# Antibody Fv design against an Oxalobacteraceae CBS domain-containing protein

Target sequence: MNLATDACLAPIASLMQPLASSVTLDQTIQEVEALLAQRHVSAAPVRSTGGSLLGIITSGDLLRFHASGKDAAQVKVWEICHYRPLEVAPDVSIKEVAALMADRGIHHAVVAQDGKVEGIVSSLDFVRLVAKA

Starting Fv: VH: EVQLQESGPSLVKPSQTLSLTCSVTGDSSRIPEWSWIRKFPGNKLEYMGYILKDGNTYYHPSLKSRISITRDTSKNQYYLQLNSVTTEDTATYYCASGLDIVWGAGTTVTVSS VL: DIVLTQSPATLSVTPGDSVSLSCRASQSVENLLHWYQQKSHESPRLLIKYATTLESGIPSRFSGSGSGTDFTLSINSVETEDFGMYFCQQNKDAPSTFGGGTKLEIK

The predicted pose of the binder on its target:
């Protein structure tokens, strides 16, 4: 019996961080920085005015933005976000999501069903799972 | 800073195609999304869909079989096409530029035989 | 679809009164709730974005509050130009939806 395998068969919803807020294409980077800092999160899903999930914006994106020297009050989310993030359903296993993220070399995935975002999972969430096992 | 103006027919017969144009003046370079919204008699608003700066579109599920939103970036124009209209499509049609900007003046379309 | 319920449907007031308009969502829309004003024969005008942020050029007598499911638009000391329709909109989930509106009218 492999107990580590049993933990990885659980739904990704059990590992994800639920989101309190999304951002939109037309928000400034300054607003996004405030949101991420206030909520102690490393990413936010990006939505259209029509409510569709379009992208994700991460603390890594903000780091690269600040390296450019541009003014955070003048640059908007649509200019720097990652479009078409990996979306996974809440009932997909932790193991499957980890494999997808590893295969694609990405650090965040959006947990969503029918375009309704339920949360975000990060690489650190998987690390924390392993550390607590 | 930007201004939007809808144009097109004020009367369309049932089963025909409604075609509207949104003409944009002013600096639109920082606007990532263009939307069509309609207001029915009785003040009900319906978000119809959008087109992004990169050309990707979204359509309301109830309209998806009949609607097309397109653009001509060289003319700074955005287009709505709604096929197979009925009297229930009678409304004032607006184009709008993202969340933080402006709606056009609106154009009223009556669908009647 | 997320249903937005605005109340009251009509609010009759005298200029100088302070009023509050309610918008309630059928499920959480976080702060992705926006307020518009529409006067007769005009297009809608954005007043408040993200529940609380006053749009540039909008008088400071307008303010927004709330998050999640319960939202309020407040007008401190209504002026004669404020009469008209007020709508809320959510863009948390597709399709984006609007409330049924509140008509603010002179008493």

The site centers on the target's Ser48–Ser52 loop, flanked by strand residues Arg47 and Leu54. The starting Fv also reaches Ala20–Gln27, Lys116, and helical Trp78 and Glu79.

H: and L: mark the antibody's heavy and light chains, and unprefixed residues belong to the target. Numbering is sequential along each chain. Every structure and binding outcome here is computed, not measured.

## Round 1: L:Asn91Val + L:Asp93Glu

Here's the takeaway for this pair: predicted binding deteriorates. In CDR-L3, L:Val91 still rests against Thr49 but cannot make the asparagine's hydrogen bond to the Ser48 backbone. The longer L:Glu93 trades a salt bridge with Arg47 for one with Lys116. Either change could be responsible, and the starting design stays.

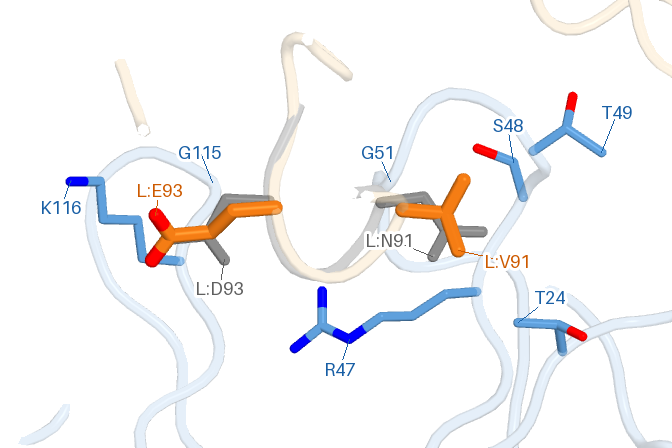
L:Asn91Val + L:Asp93Glu near Arg47, Ser48, Thr49 and Lys116, with old side chains gray, new ones orange and target residues blue. Only one of the repeated predictions is pictured each time, with dashes for its possible hydrogen bonds; the text counts only contacts that most of the models share.

## Round 2: H:Asp100Glu

Flag on this mutation: a predicted no-op for affinity. The CDR-H3 aspartate sits near the like-charged Asp26, while glutamate finds no stable partner. Any relief of repulsion seems to matter little, and the mutation is dropped.

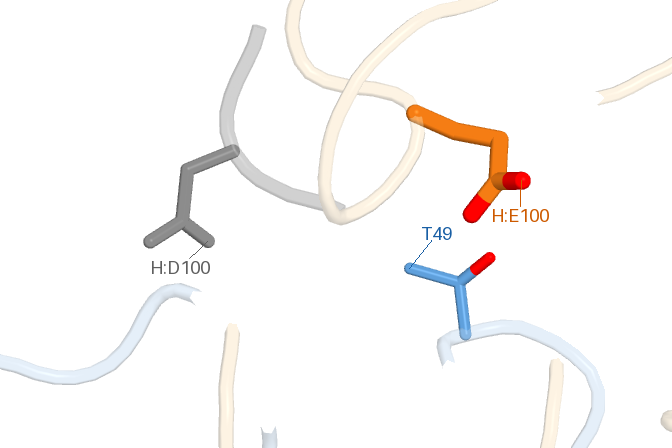
H:Asp100Glu near Thr49, with the old binder overlaid on the new pose.

## Round 3: L:Tyr50Arg + L:Asn91Val

Due to this pair, the modelled interaction is reinforced. In CDR-L2, L:Arg50 preserves the tyrosine's hydrogen bond to Thr24 and its packing against Thr24 and Gln27, and adds a salt bridge to Asp26. L:Val91 again gives up the Ser48 bond. Elsewhere, H:Asp54 pairs with Arg84.

Matching the charge of Asp26 is a plausible explanation, though arginine is not tested alone. Both mutations carry forward.

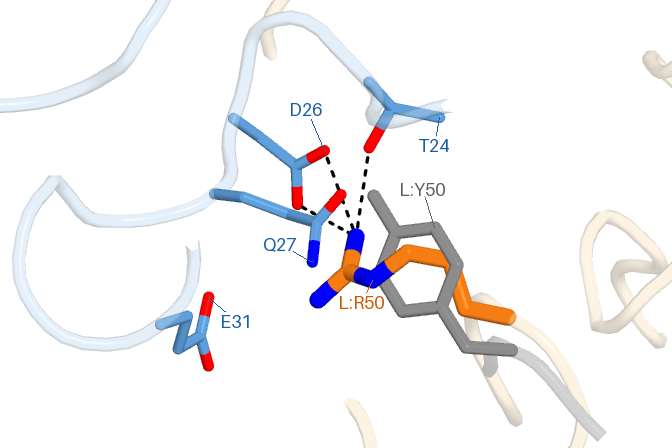
L:Tyr50Arg beside Thr24, Asp26 and Gln27.

## Round 4: H:Leu99Ala + L:Asp93Glu

The takeaway for these two: predicted binding improves. The CDR-H3 leucine lies against Leu25, Asp26 and Trp78, which alanine only grazes. L:Glu93 again moves its salt bridge from Arg47 to Lys116.

Meanwhile, H:Pro32 regains contact with Trp78, and H:Glu33 settles against Leu25 and Thr49. A smaller residue may let CDR-H1 seat better, but the two effects cannot be separated. Both mutations are kept.

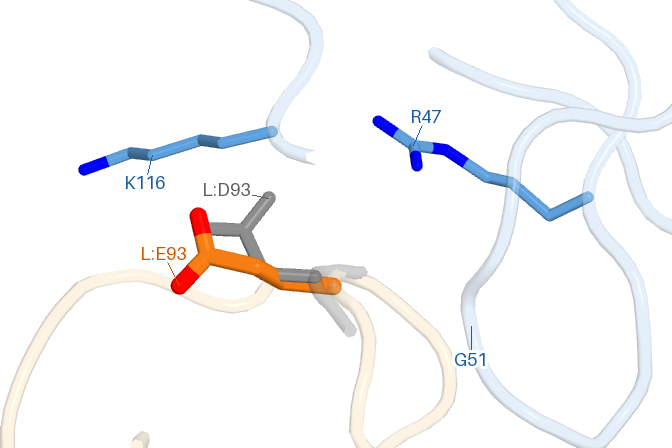
L:Asp93Glu with Arg47, Gly51 and Lys116.

## Round 5: L:Leu32Ala + L:Ser96Asn

Flag on this combination: a large predicted affinity loss. Alanine removes the CDR-L1 leucine's faint contacts with Ser22, Thr24 and Arg47. In CDR-L3, L:Asn96 retains the serine's bonds to the Thr49 and Gly50 backbone, but H:Tyr50 and L:Glu30 lose hydrogen bonds to Ser52 and Ser22, respectively.

A gap at L:32 or crowding at L:96 could disturb the fit. Neither mutation is kept.

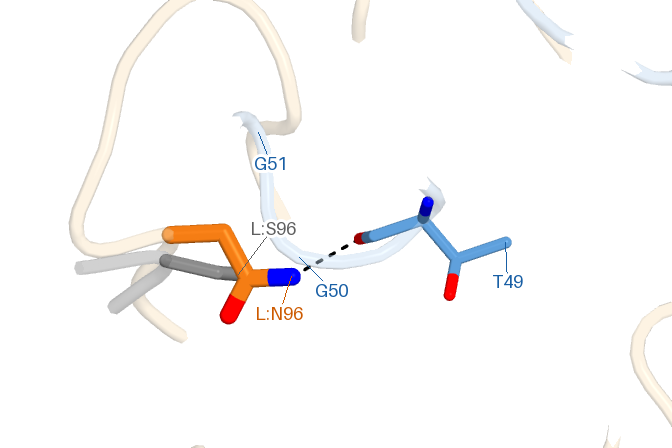
L:Ser96Asn against Thr49, Gly50 and Gly51.

## Round 6: L:Ala94Arg

Due to this mutation, the predicted interaction is severely undermined. Like alanine, the CDR-L3 arginine makes a backbone-to-backbone bond with Gly51 and touches Ser52. It gains no salt bridge, and heavy-chain packing around the loop shifts.

The contacts do not fully explain the drop, though a long, charged side chain may be hard to accommodate here. Alanine stays.

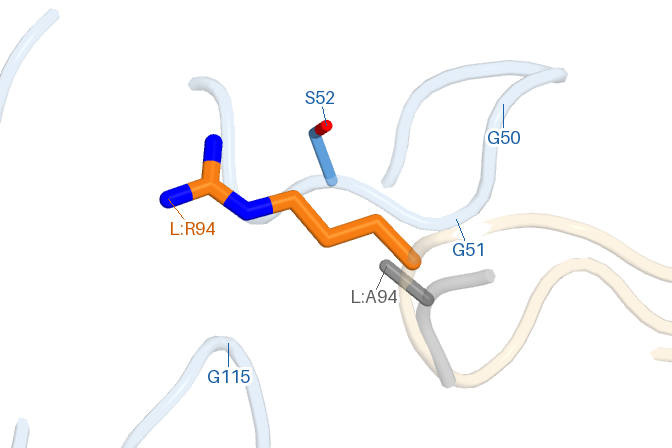
L:Ala94Arg near Gly50, Gly51 and Ser52.

## Round 7: L:Leu32Phe

Here the takeaway is that predicted binding deteriorates. Phenylalanine presses more fully on Ser22 and Thr24, but L:Arg50 loses its Thr24 packing, and backbone bonds from L:Glu30 to Ser22 and L:Ser96 to Thr49 disappear. The ring appears to gain contact at its neighbors' expense, so leucine remains.

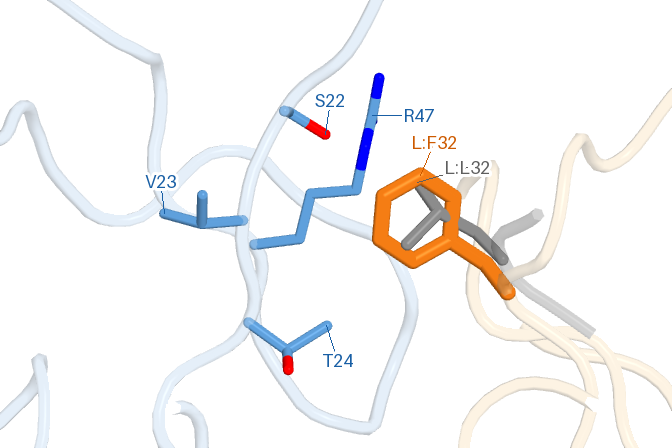
L:Leu32Phe beside Ser22, Thr24 and Arg47.

## Round 8: L:Glu30Asn + L:Glu93Trp

Flag on this pair: a predicted affinity loss. In CDR-L1, L:Asn30 loses the bond to the Ser22 backbone and only brushes Ala20. L:Trp93 lies against Lys116 but cannot form a salt bridge. Removing two acids from a surface carrying Arg47 and Lys116 may weaken charge complementarity. Both glutamates stay.

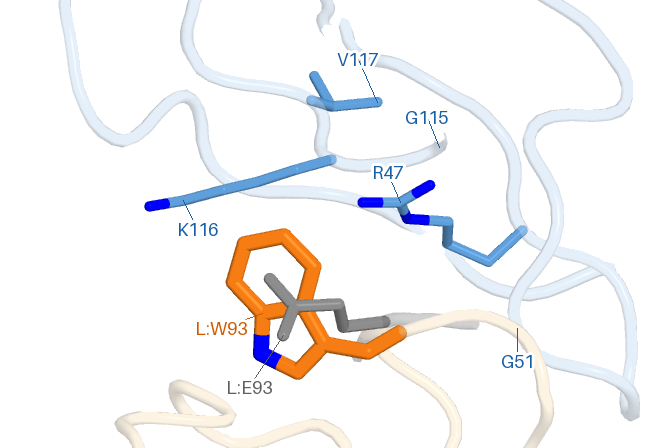
L:Glu93Trp near Arg47 and Lys116.

## Round 9: H:Glu33His + L:Ser96Asn

With these mutations, the modelled interaction is badly undermined. The complex cannot be placed reliably, so the new contacts are unknown. Beforehand, H:Glu33 in CDR-H1 bonds to both the side chain and backbone of Thr49, while L:Ser96 holds the same loop's backbone. Altering both probably disrupts this polar network, and the pair is discarded.

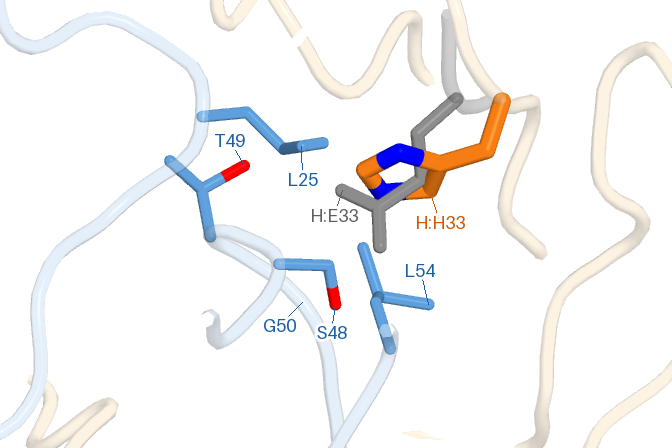
H:Glu33His with Leu25, Ser48 and Thr49.

## Round 10: L:Glu30Asp + L:Glu93Asp

The takeaway for this pair: predicted binding holds steady. The shorter acids lose the Ser22 hydrogen bond and the Lys116 salt bridge, although L:Asp93 still touches Lys116. Set against round 8, this suggests that negative charge matters more than those particular bonds. The best design so far is unchanged.

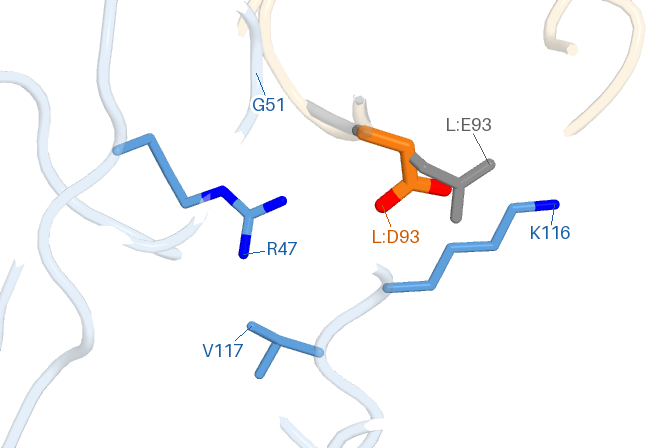
L:Glu93Asp near Arg47 and Lys116.

## Round 11: L:Lys92Trp

Flag on this mutation: a predicted affinity gain. The CDR-L3 lysine places a positive charge next to Arg47. Tryptophan removes it, preserves the backbone hydrogen bond to Arg47, and spreads its ring over Leu19, Ser21 and Ser22. L:Glu30 also exchanges its Ser22 bond for a salt bridge with Arg39.

New packing and reduced repulsion probably both help. The mutation carries forward.

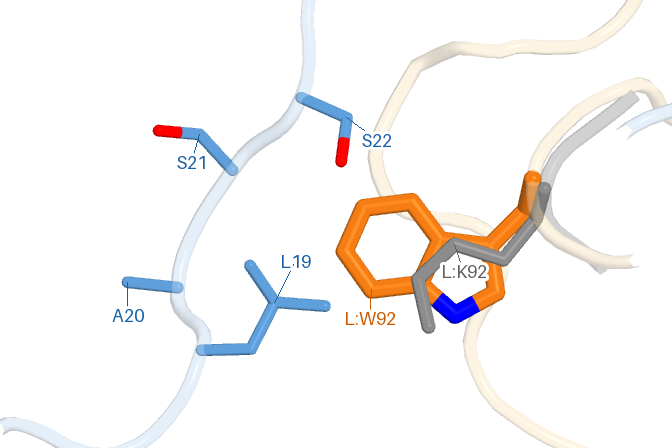
L:Lys92Trp beside Leu19, Ala20, Ser21 and Ser22.

## Round 12: H:Ser29Gly + L:Ser96Gln

Due to these two, the predicted interaction is sharply undermined. Glycine loses the CDR-H1 serine's marginal contact with Trp78. L:Gln96 keeps the backbone bond to Gly50, but H:Glu33, H:Tyr47 and H:Ile101 all stop packing against Thr49.

Every design that enlarges L:96 fares much worse, which suggests crowding, although each includes a second mutation. Both serines stay.

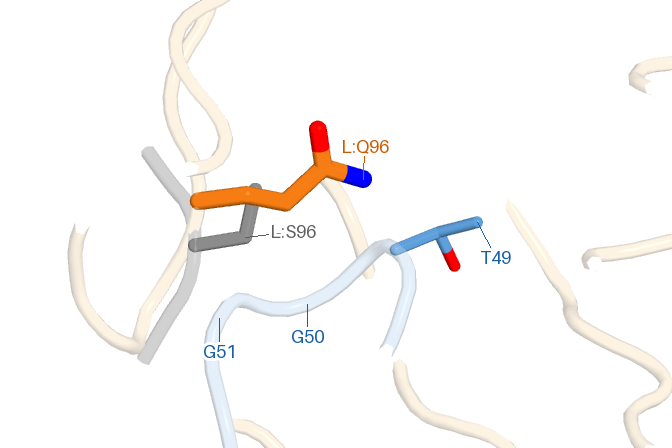
L:Ser96Gln against Thr49, Gly50 and Gly51.

## Round 13: H:Asn56Ser

Here's the takeaway: predicted binding holds steady. Both side chains only skim Arg84, so this CDR-H2 position appears peripheral. H:Arg30 regains a bond to the Gln74 backbone without evident benefit, and the mutation is not kept.

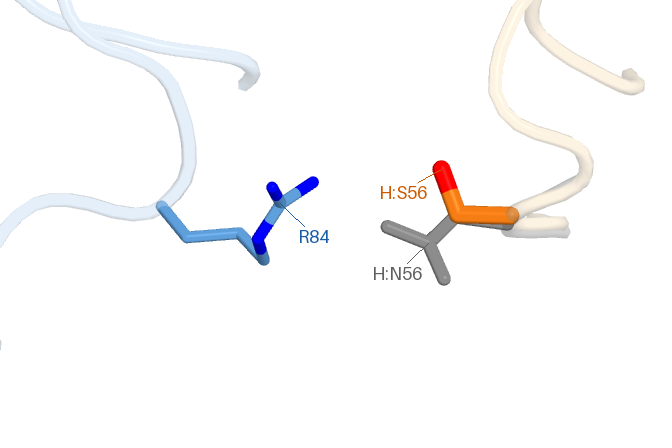
H:Asn56Ser near Arg84.

## Round 14: L:Trp92Asp

Flag on this swap: a predicted affinity loss. Aspartate keeps the backbone bond to Arg47 but forms no salt bridge with it. The packing over Leu19, Ser21 and Ser22 disappears, as does the L:Glu30 bridge to Arg39. This suggests that tryptophan offers more than the absence of a positive charge, and it stays.

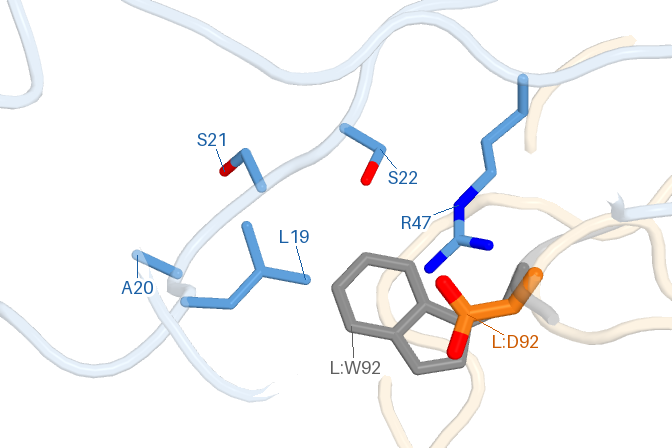
L:Trp92Asp with Leu19, Ser21, Ser22 and Arg47.

## Round 15: H:Ser29Thr + L:Leu32Tyr

Due to this pair, the modelled interaction is heavily undermined. H:Thr29 makes no lasting contact. L:Tyr32 adds a bond to the Ser22 backbone, but L:Arg50 loses its Thr24 packing, as it does with phenylalanine, and H:Ile101 leaves Thr49. The ring may again crowd its neighbors, though threonine could share the cost. Neither is kept.

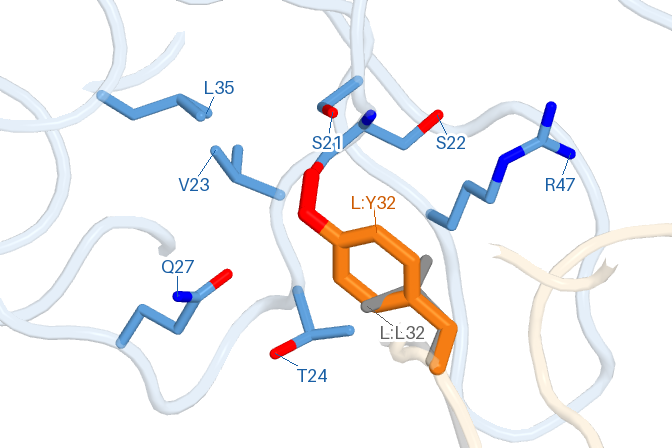
L:Leu32Tyr beside Ser22, Thr24 and Gln27.

## The final design

The best design comes from round 11 and carries H:Leu99Ala + L:Tyr50Arg + L:Asn91Val + L:Lys92Trp + L:Asp93Glu. Its predicted binding is far better than the starting design's, and its interface is modelled with confidence.

Final Fv: VH: EVQLQESGPSLVKPSQTLSLTCSVTGDSSRIPEWSWIRKFPGNKLEYMGYILKDGNTYYHPSLKSRISITRDTSKNQYYLQLNSVTTEDTATYYCASGADIVWGAGTTVTVSS VL: DIVLTQSPATLSVTPGDSVSLSCRASQSVENLLHWYQQKSHESPRLLIKRATTLESGIPSRFSGSGSGTDFTLSINSVETEDFGMYFCQQVWEAPSTFGGGTKLEIK

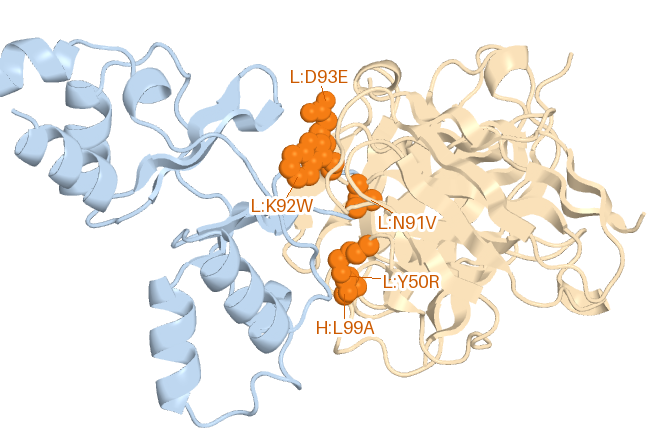
The final complex, with the target pale blue, the binder pale orange and side chains that differ from the start as orange spheres.

## What this target wants

The predictions favor a close grip on the Ser48–Ser52 loop. H:Glu33, H:Ser35, H:Tyr47 and L:Gln89 hydrogen-bond to Thr49, L:Val91 rests against it, and small residues at L:94 and L:96 pair their backbones with Gly51 and Gly50.

Around that core, they favor tryptophan at L:92 over Leu19, Ser21 and Ser22, and leucine at L:32. Arginine at L:50 facing Asp26, alanine at H:99, and acids at L:30 and L:93 also look suitable, though that evidence comes from paired mutations. H:56 and H:100 tolerate the conservative swaps tried.

The modelled results argue against arginine at L:94, aromatic rings at L:32, and lysine or aspartate at L:92. Less conclusively, they discourage enlarging L:96 or replacing H:Glu33 or H:Ser29. Added bulk is favored where it covers open target surface without displacing neighboring contacts.